# A nanobody interface on bacterial nucleoside-diphosphate kinase

The target was a bacterial nucleoside-diphosphate kinase, an enzyme that transfers phosphate between nucleotides. The site combined a helical surface, a stretch of strand and the neighbouring loops.

Target sequence: MTESILLIVKPDGMVKGLAGHVLRRFEETDLKLVGARLAKVTAQLAATHYHHLREKPFFEELINFITGKLYAGQDTVLAFAYTGEDAVRKARAIAGATNPEEADYRSIRGSFGRVTTKGVFENVVHVSSDAIEGEREIKLWFRPEEITTDLFPAVTSGGHSAWADPGGPKTRTGPWPEQNLLS

The binder was a nanobody of 123 residues.

Starting sequence: EVQLVESGGGLVQPGGSLTLSCAASGFTVSSNAMAWYRQAPGKKRELVAGIYSGGGTLYMDSVKGRFTISRDNAKNSVYLQMNSLRAEDTAVYYCATSEDEEFIGFGNGPELWGQGTLVTVSS

Predicted starting complex, target first:
Amino acid sequence: MTESILLIVKPDGMVKGLAGHVLRRFEETDLKLVGARLAKVTAQLAATHYHHLREKPFFEELINFITGKLYAGQDTVLAFAYTGEDAVRKARAIAGATNPEEADYRSIRGSFGRVTTKGVFENVVHVSSDAIEGEREIKLWFRPEEITTDLFPAVTSGGHSAWADPGGPKTRTGPWPEQNLLS
Amino acid sequence: EVQLVESGGGLVQPGGSLTLSCAASGFTVSSNAMAWYRQAPGKKRELVAGIYSGGGTLYMDSVKGRFTISRDNAKNSVYLQMNSLRAEDTAVYYCATSEDEEFIGFGNGPELWGQGTLVTVSS
């Protein structure tokens, strides 16, 4: 089954200089890189990305983490879109278990992640949890013209390209001006 | 009906030992991250020890070697064995859980908290 996923080098990975190591690991797969961008993570982008967690008591602290407030203001991250056969399983295997202390030694999280003395997971990367989330997340982080293949249906109106179904099954990222919240 | 009930707190002398228990109902402790937090007077709640769904454990530096977290899946309970107690260990101790174990260490990370059990270390 062909699937697409979002990969982010999170602020903890960016400040540690791990972006090249992350890409190197993904180049060992047969997944096709179809989008790459340096992205500024605003609070709005982060909140939309983690919309499903908005009622959780840790939500504000999660937003502070992904917007780089806890990492010297590192609010700029690398975001990648990958596609291929069984992409979710393959990408998550490369990333490793969410808890770095339980991740395979050779995975990204096992090699480069840590659990801080306060119990915070510095697990380097975000990888889409399933194909539905992969589609939603790619549509949130990328405009259609930033993807090098026809991954999802897009429309052009007034000289602008937008995703035909911008929210995907689980999210309402809004119509045209709100589809790409990266600034 | 999801509930965490702590017990075992009390007054102990410095150097003494105490075992805290946390009985869970309404969910399975092995499917979640479980943690002990404590709150000393005038301080923010802080993580003391955690046990993840996969069995891995975590301790704050000041309790390593003195405290042990454990889990009994058959009794659906989590324990904190506290040895070599010091005056600075005086606090209300809370059992807490999260299905999102990645965030158990955030100060507001756990979704569910017990009522707390007071531990006083005093001569």

Every structure and outcome described here was predicted by a structural model, and none was verified by experiment. Residues are numbered sequentially along each chain, without an antibody numbering scheme.

At the start, most contacts came from the binder's third complementarity-determining loop, CDR3. It lay against target F58, E61, L62 and F65 on the helical side, reached V120 and F121 on the strand, and formed salt bridges with K10 and K56. In CDR2, binder Y52 rested against target N99 and F121, and binder L58 against target V115. Each round made one substitution in the parent sequence, meaning the best design up to that point.

## CDR3 between the helical surface and the strand

Round 1 tested G105Q. Carrying it, the binder was predicted to attach far less firmly than the parent sequence. Binder G105 had only grazed target K118, G119 and V120, and with glutamine there the model found no reliable placement for the nanobody. Glycine may have been needed for its small size or its backbone freedom.

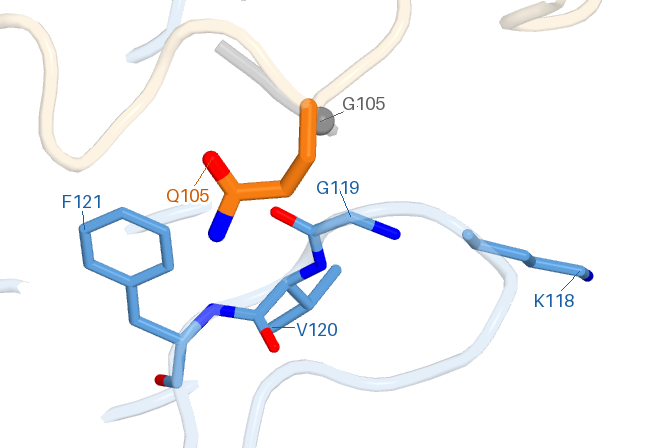
G105Q is overlaid on the parent pose near target K118, G119, V120 and F121, with the old residue gray, the new one orange and target residues blue. In every panel, a dashed line is a polar contact in that particular model; only those that persist from model to model count as bonds in the text.

In round 2, the F106E form performed far worse against the target than the parent sequence in the prediction. Binder F106 had nestled among target F58, E61, L62, F65 and V120. The variant's pose was uncertain, but burying a carboxylate in this mostly hydrophobic pocket, beside an acidic residue, would plausibly be costly.

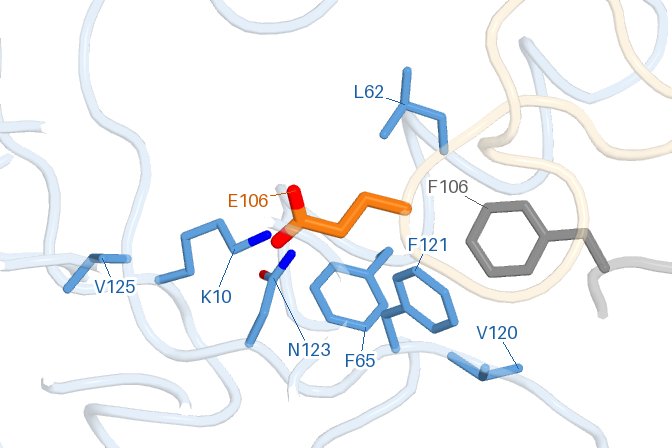
F106E is overlaid on the parent pose among target residues including L62, F65 and V120.

Round 3 brought G109Q, which in the model frankly looked like a large step backward. Binder G109 had made only glancing contact with target P57 and F58, and the mutant could not be placed with confidence. Here too, a glycine with little contact may have mattered to the shape of the loop.

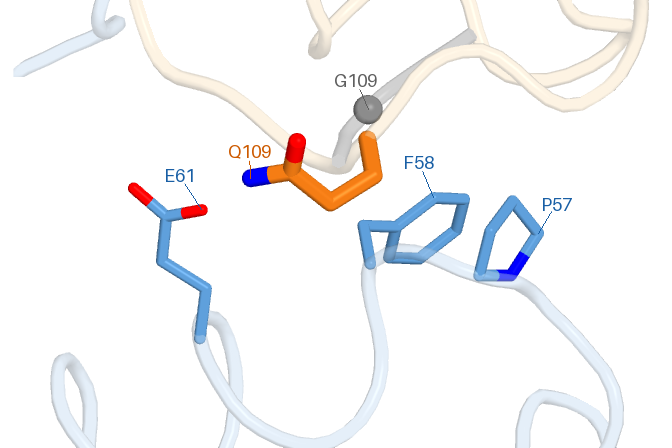
G109Q is superimposed on the parent pose beside target P57, F58 and E61.

Round 4 examined N108Y, and predicted binding was greatly diminished. The backbone of binder N108 had formed a hydrogen bond with the backbone of target F58. Tyrosine could in principle make the same bond, and the variant gave no dependable pose, so the contacts did not explain the loss.

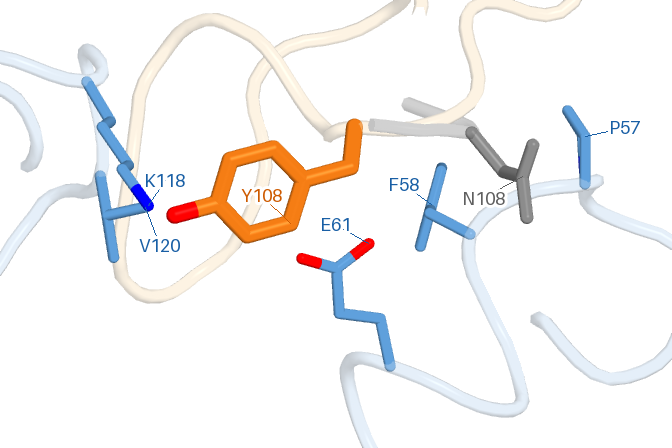
N108Y is laid onto the parent pose with target P57, F58, E61, K118 and V120.

Per the model, N108L in round 5 probably impaired recognition of the target severely. No trustworthy pose remained to show whether the backbone bond to target F58 survived. Leucine is close to asparagine in size, so bulk alone was an unlikely cause, and the position may have preferred a fairly compact, polar side chain.

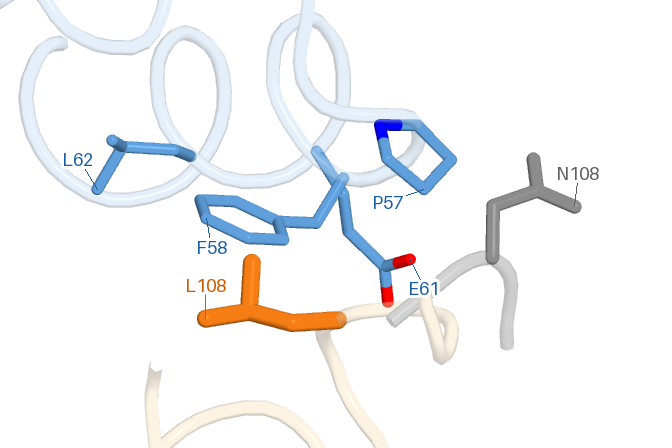
N108L is laid onto the parent pose with target P57, F58, E61 and L62.

With D100S, in round 6, the binder was expected to hold the target far less firmly. Binder D100 had formed a salt bridge with target K56 and leaned against target F58, whereas the serine variant had no well-defined placement. Serine was perhaps too small to engage this patch through packing, and it offered no charge in compensation.

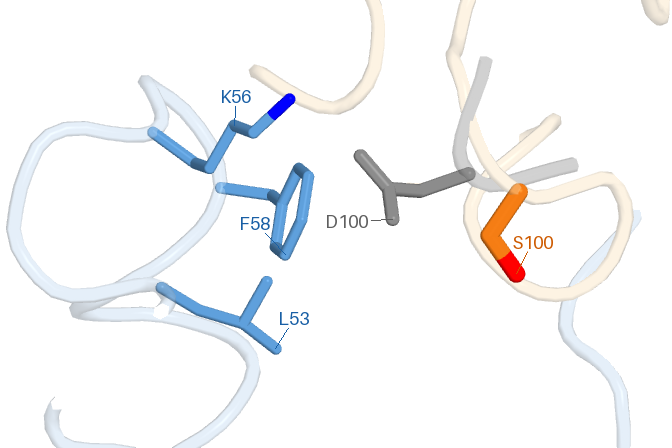
D100S is overlaid on the parent pose near target L53, K56 and F58.

In round 7, the F106R form was computed to fare far worse than the parent sequence. It removed the ring that had sat between the target's helical surface and V120, and no reliable pose emerged. Both charges had now failed here, which suggested a need for nonpolar packing despite the nearby target E61.

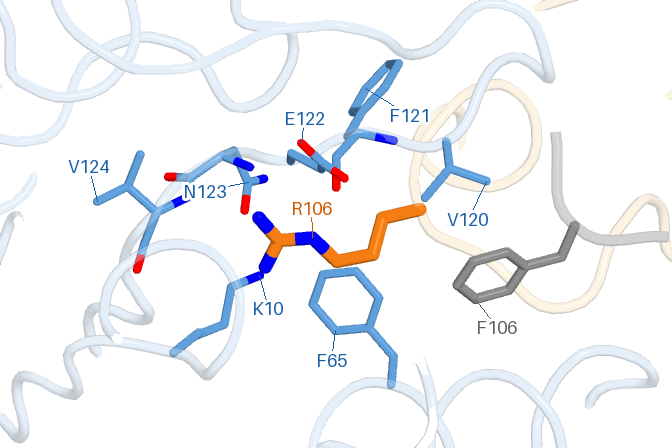
F106R is overlaid on the parent pose among target residues including K10, F65, V120 and F121.

The G109V mutant of round 8 looked like a major setback in the prediction. The light contact of glycine with target P57 and F58 gave way to an uncertain pose. Valine branches close to the backbone and restricts its angles, but the similar result with flexible glutamine hinted that simply adding a side chain was the problem.

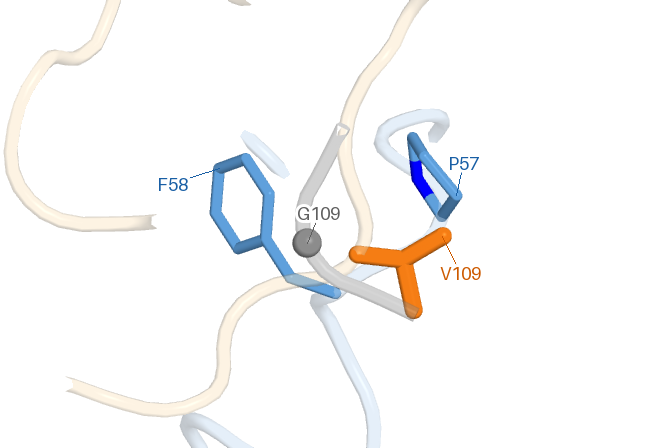
G109V is superimposed on the parent pose beside target P57 and F58.

Round 9 examined I104Y, which sharply reduced modelled binding. Binder I104 had made no consistent contact with the target, and the tyrosine variant could not be positioned reliably, so the contacts offered no explanation. Isoleucine may have supported the loop from within the binder.

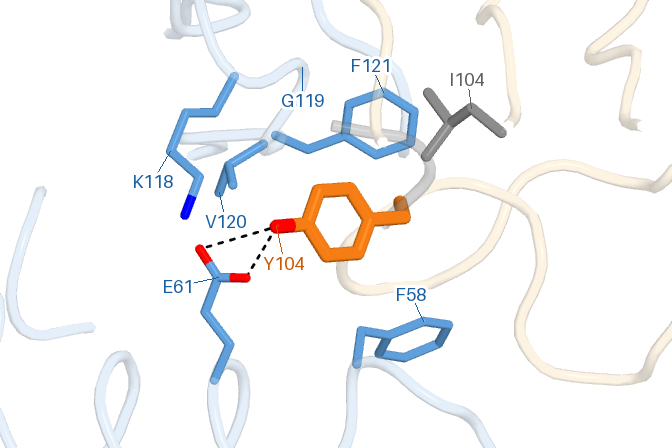
I104Y is shown with target F58, E61 and K118 through F121.

According to the model, F106L in round 10 probably did great harm to recognition. Leucine kept the hydrophobic character of the ring that had touched target F58, L62 and F65, yet the variant had no convincing pose. The pocket apparently required the size or flat aromatic shape of phenylalanine as well. The starting design therefore remained the parent sequence.

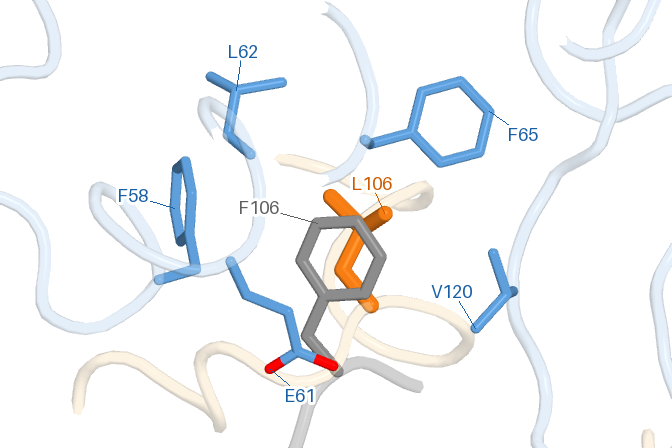
F106L is laid onto the parent pose among target F58, E61, L62, F65 and V120.

## The rim of the helical surface

Round 11 tested G107E. Carrying it, the binder was predicted to attach more firmly. Binder G107 had made a backbone hydrogen bond to target E61, and glutamate kept that bond while bringing its own negative charge close to the same residue. Such a pairing would normally repel, so the contacts did not account for the gain, although replacing glycine may have steadied the loop. G107E was carried forward.

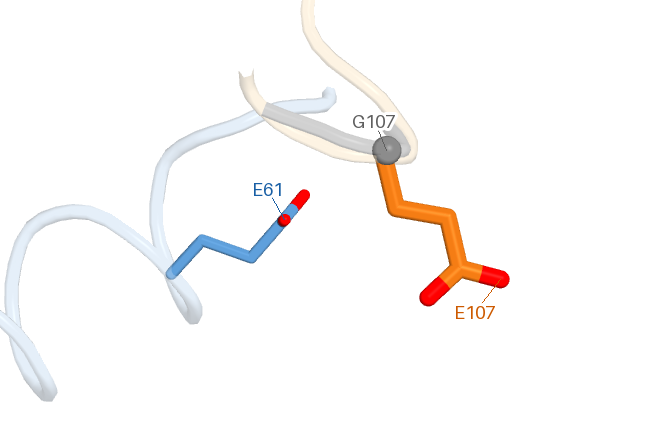
G107E is shown beside target E61.

In round 12, the D100Y form outperformed the parent sequence in the prediction. Tyrosine gave up the salt bridge with target K56 and instead lay against L53, K56 and F58. Elsewhere, binder F103 lost a contact with target L53, and the charge of binder E107 no longer sat close to target E61.

Read together with D100S, this suggested that the salt bridge was dispensable when broader packing replaced it. An aromatic ring can cover leucine, phenylalanine and the hydrocarbon stem of lysine, which serine cannot. D100Y joined G107E in the parent sequence.

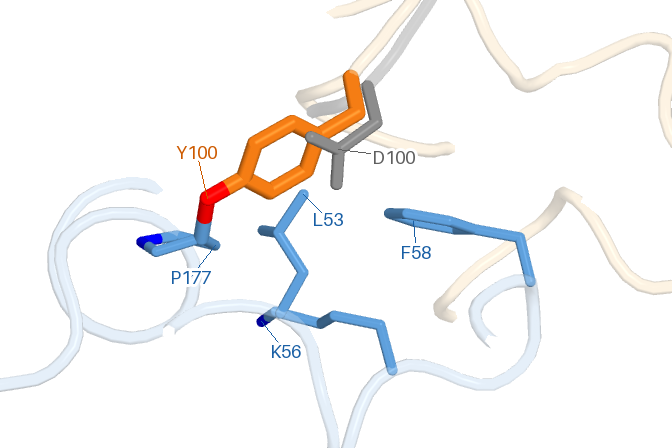
D100Y is shown with target L53, K56, F58 and P177, with the previous binder laid onto the new pose.

## CDR2 and the strand side of the site

Round 13 brought L58W, which in the model looked like an improvement. Binder L58 had touched target V115, and tryptophan kept that contact while extending across T117, K118 and G119. Its broad ring system probably covered a stretch of strand and loop beyond the reach of leucine. L58W was retained alongside D100Y and G107E.

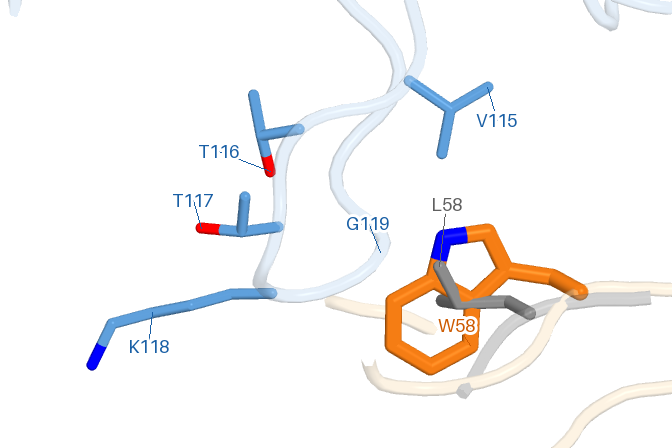
L58W is shown with target V115 through G119.

Round 14 examined G56I, and predicted binding was essentially unaffected. Binder G56 had made a backbone hydrogen bond to target E102, whereas isoleucine rested against that residue. The exchange of a polar bond for packing seemed roughly even, and the parent sequence kept its glycine.

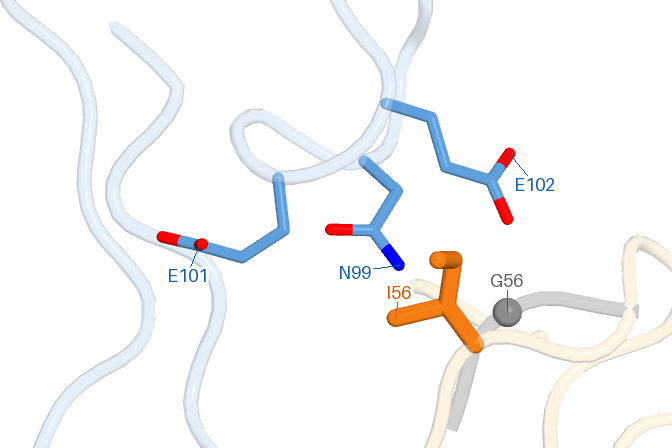
G56I is shown with target N99, E101 and E102.

## The flanks of CDR3

Per the model, G109L in round 15 probably weakened recognition drastically. In this parent sequence, binder G109 had brushed target P57, F58 and E61, and leucine left the pose unresolved. Glutamine, valine and leucine had all failed here, strengthening the inference that the loop depended on the compactness or backbone angles of glycine.

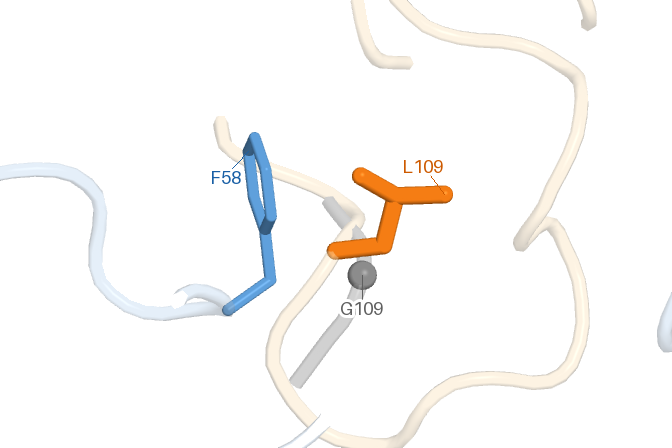
G109L is shown beside target F58.

With N108H, in round 16, the binder was expected to attach about as firmly as the parent sequence. Histidine preserved both backbone hydrogen bonds that asparagine now made, to target F58 and E61. This fitted a preference for modestly sized polar residues, although tyrosine and leucine had been tested in an earlier parent sequence, which might have been less tolerant. N108 was kept.

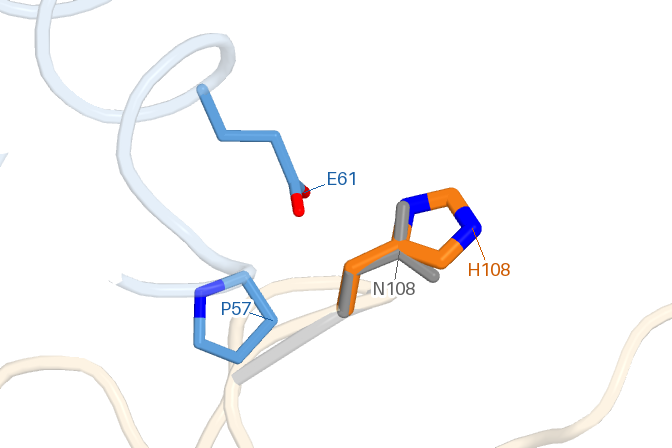
N108H is shown with target P57 and E61.

In round 17, the E101L form was computed to perform far worse than the parent sequence. Binder E101 had sat near the like charge of target E102, and leucine removed that pairing while gaining contact with target F121. Both changes looked favorable, so the contacts left the result unexplained. The substitution was not kept.

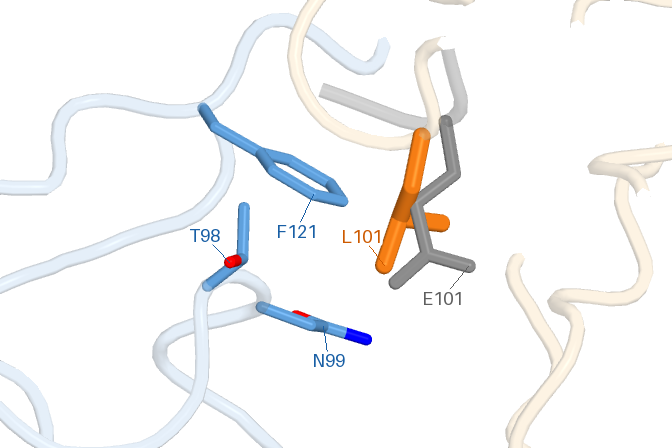
E101L is shown with target T98, N99 and F121.

## The interface as a whole

The best design in the series carried L58W, D100Y and G107E. It ranked far above the starting design, and its interface was predicted with confidence.

Final sequence: EVQLVESGGGLVQPGGSLTLSCAASGFTVSSNAMAWYRQAPGKKRELVAGIYSGGGTWYMDSVKGRFTISRDNAKNSVYLQMNSLRAEDTAVYYCATSEYEEFIGFENGPELWGQGTLVTVSS

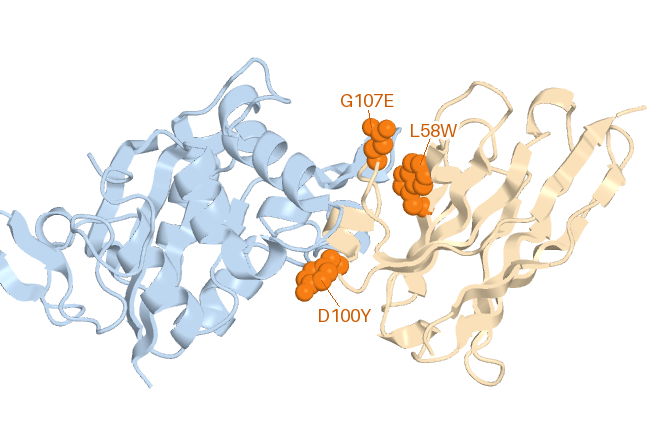
The whole complex is shown with the target pale blue, the binder pale orange and the side chains of L58W, D100Y and G107E as orange spheres.

The predictions favored aromatic side chains across this site. On the helical side, binder F106 occupied the pocket formed by target F58, E61, L62, F65 and V120, binder F103 lay against target F58 and L62, and binder Y100 covered target L53, K56 and F58. On the strand side, binder W58 spread from target V115 to G119, while binder Y52 met target N99 and F121.

Polar contacts accompanied this packing. Binder E102 paired with target K10 and hydrogen-bonded to N123, and binder E111 paired with target K56. Like Y52 and F103, these glutamates were never substituted, so their importance was inferred from the structure alone. Binder positions 107 and 108 held target E61 and F58 through the backbone, with glutamate preferred over glycine at 107 and either asparagine or histidine acceptable at 108. Binder position 56 accepted glycine or isoleucine.

Within the binder, the predictions argued against charge or leucine at 106, serine at 100, and tyrosine or leucine at 108. They also favored keeping G105, G109, I104 and E101, where sparse or seemingly unfavorable contacts gave no warning of how much a substitution would cost.